The target was the glycerol operon regulatory protein from Actinomycetota.

Target sequence: MDASRRTIPGAQSVARAAALLRLVTSAGEQGLSVAEIARRAELTRPTAHRLLSALRHEGLVDQDEHSGAWMPGPELYLMGTVAASRYDITAIARDIVRSLAVRTEESAFLSVRRGDETVCLIREDGAFPIRSFVLSEGVRFPLGVASAGLAILAFLPPHDVDAYFDRHPELAERHGAAHAEPRLRARLRETQARGYALNPGLIVEGSYGIGAAVFTRAGHPQWALSLTGVDFRFSPERVPDLGRTLLAHAHQLTTRIAAGAR

Starting nanobody, numbered sequentially along the chain: EVQLVESGGGLVQPGGSLRLSCAASGFTSNSYESGWFRQAPGQEREFVAAINLISGRADYSDSAEGRFTISRDNAKNTVYLQMNSLKPEDTGVYFCARLEPVFFGWRFTVWGQGTQVTVSS

All structures and outcomes here were computed, and none was confirmed by experiment.

The first trial replaced R with L at position 57 in the binder's CDR2 and R with G at position 107 in CDR3. R57 had formed a salt bridge with target E181 while lying against the like-charged R185, and R107 had rested on target F155. In simulations, the variant bound far less favorably than the starting design, which remained the current lead. It had no reliable pose, so the loss of either contact might have been responsible.

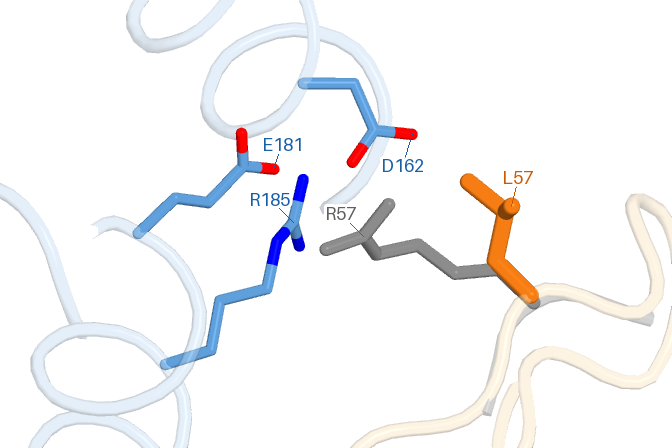
R to L at position 57, overlaid on the earlier pose, with the old side chain gray, the new one orange, and target D162, E181 and R185 blue. Throughout, dashed lines are the polar contacts of just the one model drawn; the discussion ignores those that don't recur across predictions.

The same arginines were then changed differently, R to W at position 57 and R to P at position 107. This form was predicted to perform far worse than the current lead. It could not be placed with confidence; two charges were again gone, and proline may also have distorted CDR3.

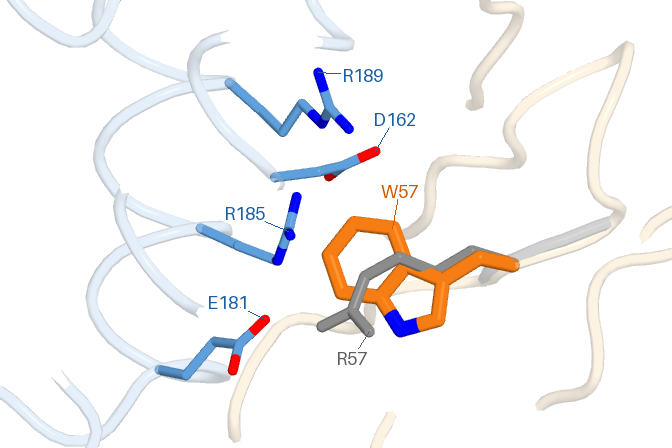
R to W at position 57, overlaid near target D162, E181, R185 and R189.

Trial 3 made three CDR3 replacements: F to D at position 103, G to M at 105 and F to N at 108. F103 had grazed target R217 and G219, and G105 target F155, F215 and G219. F108 had packed against target R189, Q192 and A193, sharing a backbone hydrogen bond with Q192. Introducing these replacements sharply lowered predicted affinity. No dependable pose emerged, though a small polar asparagine seemed a poor substitute for a ring covering a helix.

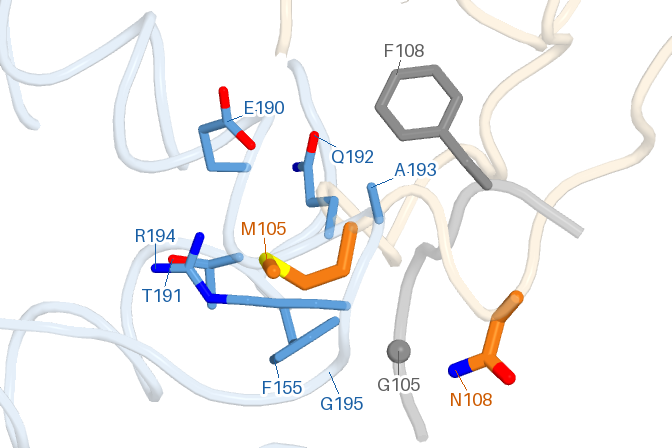
G to M at position 105 and F to N at 108, overlaid near target F155, Q192 and A193.

Next came A to Y at position 50, where the binder's alanine touched target R189, and F to L at position 108, beside the same arginine. Checked in silico, the pair looked like a major downgrade. The binding mode was unresolved. Tyrosine may have crowded R189, or leucine may have covered the helix less well than a ring.

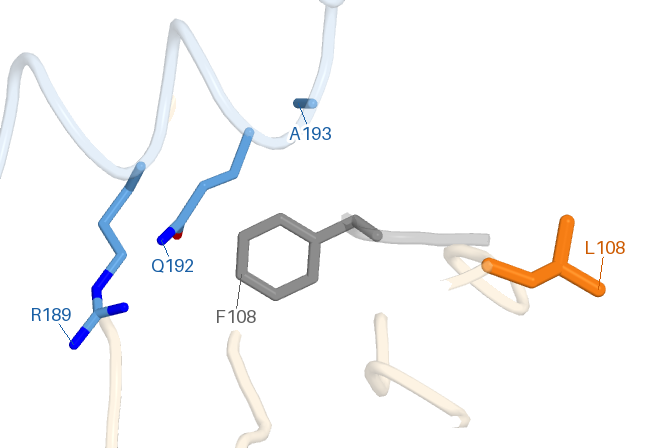
F to L at position 108, overlaid near target R189, Q192 and A193.

Trial 5 combined E to A at position 33 in CDR1 with G to Y at position 105. E33 had been salt-bridged to target R189, while G105 had only brushed the surface. Together they greatly reduced modelled binding. Without a trustworthy pose, the missing charge and the added bulk were both plausible causes.

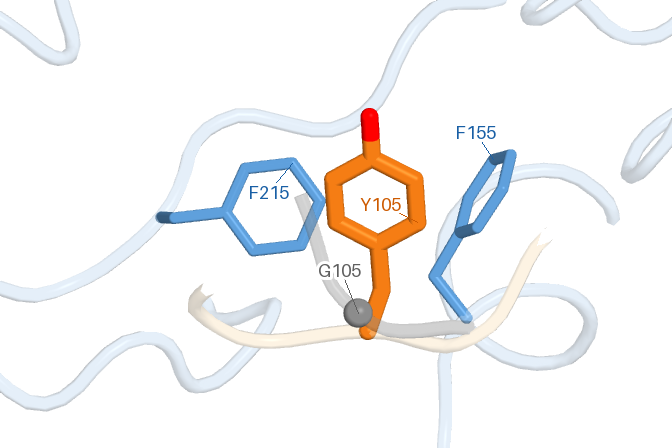
G to Y at position 105, overlaid near target F155 and F215.

Trial 6 paired V to G at position 102 with W to Y at position 106. V102 had made no consistent contact, and W106 had lain on target P157 and P158. As a result, predicted affinity increased greatly, and this variant became the current lead. Y106 kept both prolines, reached target L156 and made a backbone hydrogen bond with target F155, while G102 skimmed target G219. Glycine may have let CDR3 settle against the target loop, but neither replacement was tested alone.

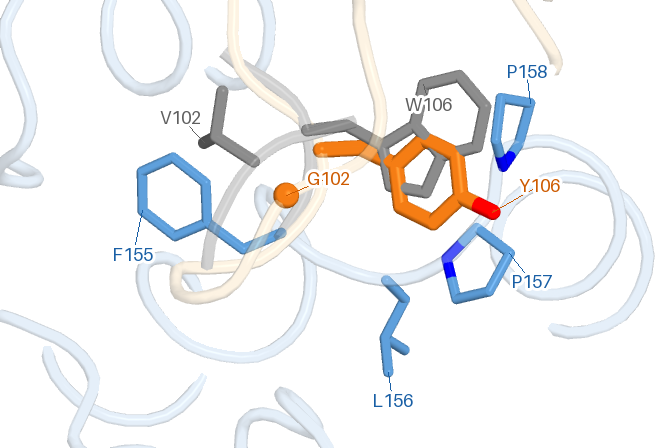
W to Y at position 106 and V to G at 102, with target F155, L156, P157 and P158.

On that background came Y to V at position 32, E to V at 33 and R to Y at 107. Y32 and E33 had both touched target P158, with E33 also pairing with target R189, and R107 had lain on target F155. The simulated variant bound far less favorably than the current lead. It found no convincing pose, and the loss of the salt bridge was one possible reason among several.

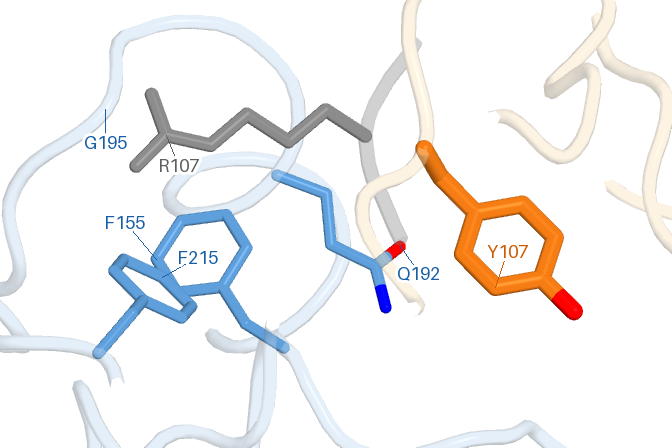
R to Y at position 107, overlaid near target F155, Q192, G195 and F215.

Trial 8 changed just those two neighbours of target P158, with Y to F at position 32 and E to L at 33. This form was predicted to perform much worse than the current lead. Its placement was uncertain. Since phenylalanine preserved the ring, removing the acid opposite target R189 seemed the likelier cause.

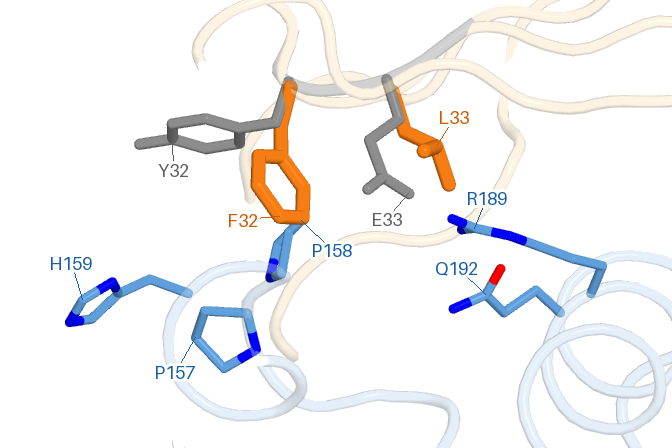
Y to F at position 32 and E to L at 33, overlaid near target P158 and R189.

Trial 9 introduced G to E at position 102, F to P at 104 and F to K at 108. G102 had sat lightly by target G219, F104 against target F215, H251 and T254, and F108 against target R189 and Q192. These replacements steeply lowered computed affinity. No firm pose was obtained, but two packing rings were gone, and lysine might have been repelled by R189.

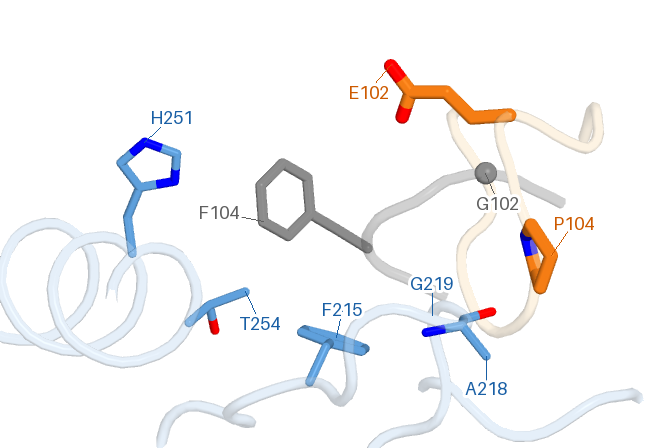
F to P at position 104 and G to E at 102, overlaid near target F215, G219, H251 and T254.

Trial 10 exchanged aromatics, Y to W at position 106 and F to Y at 108. Y106 had lined the target from F155 to P158, and F108 had covered target R189 and Q192. In silico this looked like an upgrade, and it became the current lead. Y108 kept the backbone bond to Q192 and added target A193, W106 retained only target P158, and binder F103 settled onto target G219. Binder R57 lost its bridge to target E181, and both it and binder D59 stopped packing against target R185. These mixed changes did not clearly explain the gain.

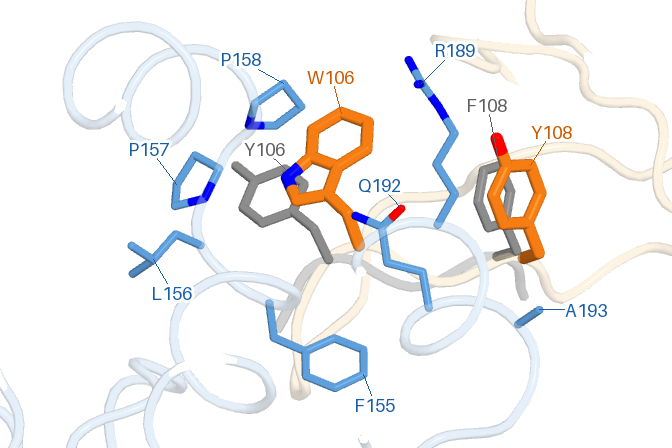
Y to W at position 106 and F to Y at 108, with target F155, P158, R189, Q192 and A193.

Next were D to N at position 59, whose aspartate had been salt-bridged to target R189, and F to P at position 104, whose ring had contacted target F215 and T254. The pair strongly reduced predicted binding. N59 still touched R189 but offered a hydrogen bond in place of the ion pair, and P104 lay against target F215 and G219. Weaker electrostatics, a smaller packing surface or a stiffer loop could each have contributed.

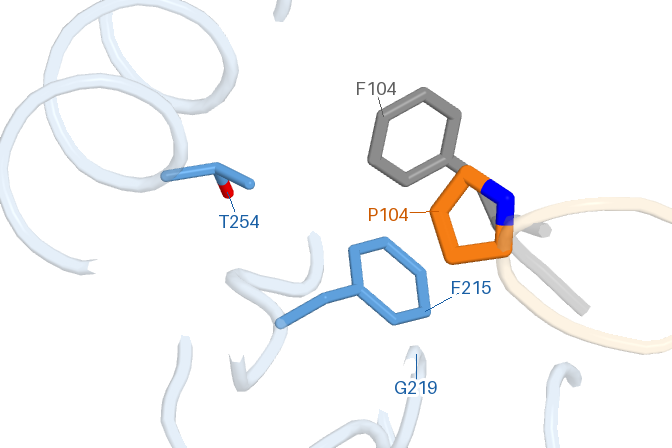
F to P at position 104, with target F215, G219 and T254.

Trial 12 combined A to P at position 50, F to Y at 103 and R to K at 107. A50 had touched target R189, F103 target R217 and G219, and R107 target F155. As a result, expected affinity decreased sharply. There was no reliable pose to inspect; proline may have disturbed the strand leading into CDR2, although the milder replacements could not be cleared.

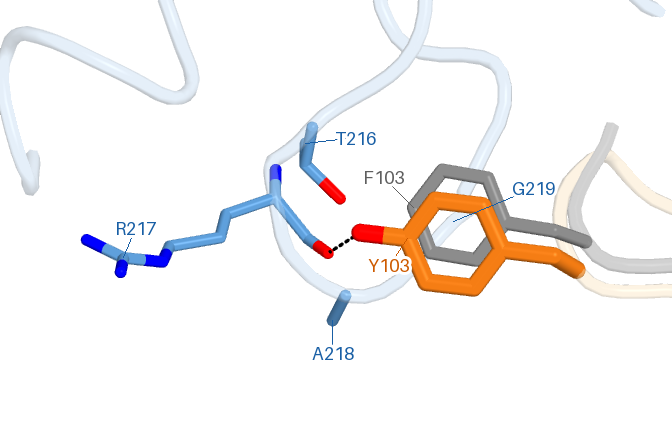
F to Y at position 103, with target T216, R217, A218 and G219.

Trial 13 brought L to G at position 99 and E to G at 100. L99 had leaned on target Q192, whereas E100 had no lasting contact. In simulations, the variant bound far less favorably than the current lead. It adopted no clear pose, perhaps because adjacent glycines loosened the base of CDR3 as well as removing the leucine contact.

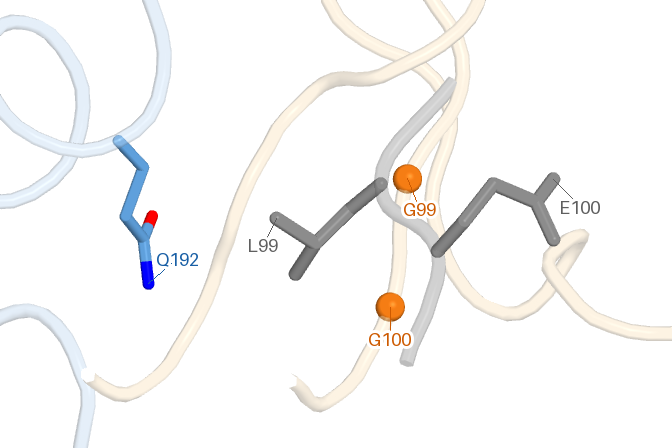
L to G at position 99 and E to G at 100, overlaid near target Q192.

Trial 14 made the replacements Y to A at position 32, F to G at 103 and Y to F at 108. Y32 had rested on target P158, F103 on target R217 and G219, and Y108 on target R189, Q192 and A193. This form was predicted to perform better and became the current lead. A32 made no stable contact, G103 only grazed G219, and F108 kept the tyrosine's partners. Binder E33 now reached P158, binder D59 shifted its packing from target R189 to R185, and binder W106 gained a backbone hydrogen bond with target F155. Shedding two rings may have let their neighbours seat better, though no replacement was isolated.

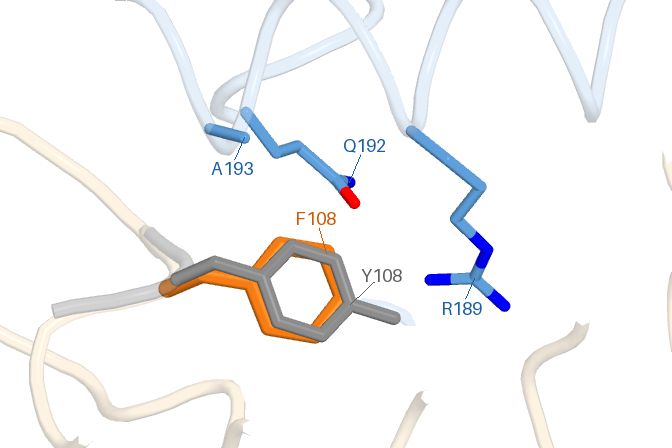
Y to F at position 108, with target R189, Q192 and A193.

Trial 15 paired R to H at position 57 with R to M at 107. R57 had by then formed a salt bridge with target D162, and R107 still lay on target F155. Introducing the pair greatly lowered modelled affinity. H57 made no persistent contact, and although M107 stayed on F155, binder W106 lost its backbone bond there. Hydrophobic contact with F155 apparently could not replace all that the two arginines had supplied.

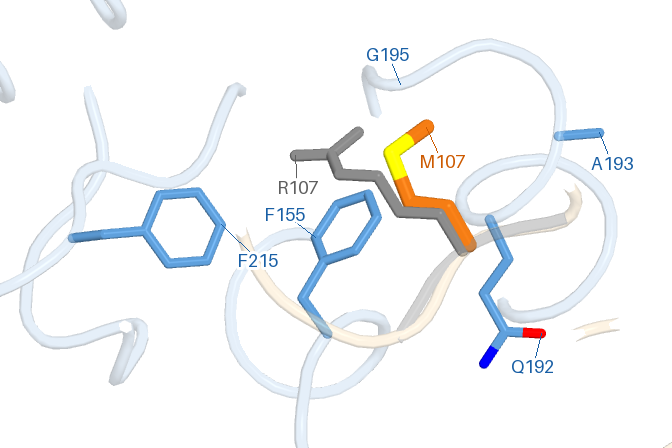
R to M at position 107, with target F155, Q192, A193, G195 and F215.

Trial 16 combined N to D at position 30, F to P at 104 and G to Y at 105. N30 had no regular partner, F104 had packed against target F215, and G105 had brushed target F155, F215 and G219. Checked computationally, this looked like a large downgrade. D30 remained unengaged, P104 moved to G219 and Y105 took over F215, while binder L99 left target Q192 and binder W106 lost its backbone bond. Proline beside a bulky residue probably reshaped CDR3.

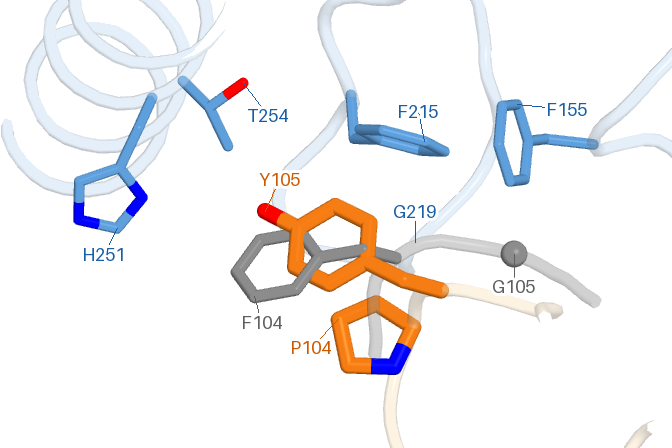
F to P at position 104 and G to Y at 105, with target F155, F215 and G219.

The best design overall came from trial 14 and ranked far above the start, with a confidently predicted interface. Its net replacements were Y to A at position 32, V to G at 102 and F to G at 103.

Final sequence: EVQLVESGGGLVQPGGSLRLSCAASGFTSNSAESGWFRQAPGQEREFVAAINLISGRADYSDSAEGRFTISRDNAKNTVYLQMNSLKPEDTGVYFCARLEPGGFGWRFTVWGQGTQVTVSS

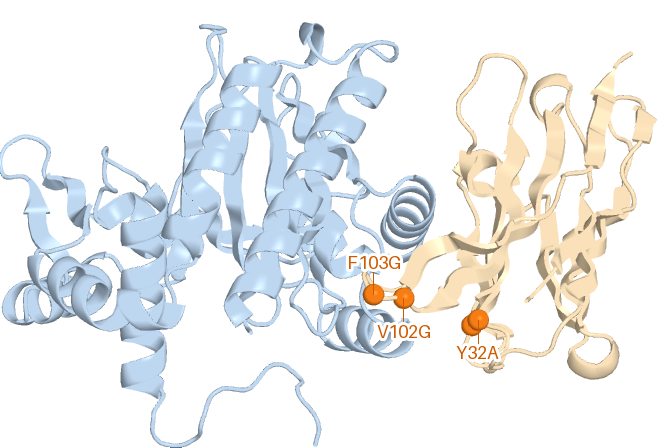
The final complex, with the target pale blue, the binder pale orange and the side chains that differ from the start as orange spheres.

The predictions favored a binder that met the target's helical arginines with acids: E33 and D59 at target R189, and framework D62 at target R183. Nonpolar side chains covered that same helix, with binder F37, F47, A50, L99 and W111 joined by F or Y at 108, whose backbone bonded to target Q192. Elsewhere in CDR3, the preferred designs had F104 on target F215, W or Y at 106 on target P158, and R107 on target F155. They also kept R57 in CDR2, which ended up paired with target D162, and the best had small residues at 32, 102, 103 and 105.

The predictions disfavored variants that neutralized binder position 33 or 59, replaced R57 or R107, enlarged 50 or 105, put proline at 104, lost the ring at 108, or reduced 99 and 100 to glycine. Because every trial changed several residues, these preferences were firmer for the combinations than for any single position.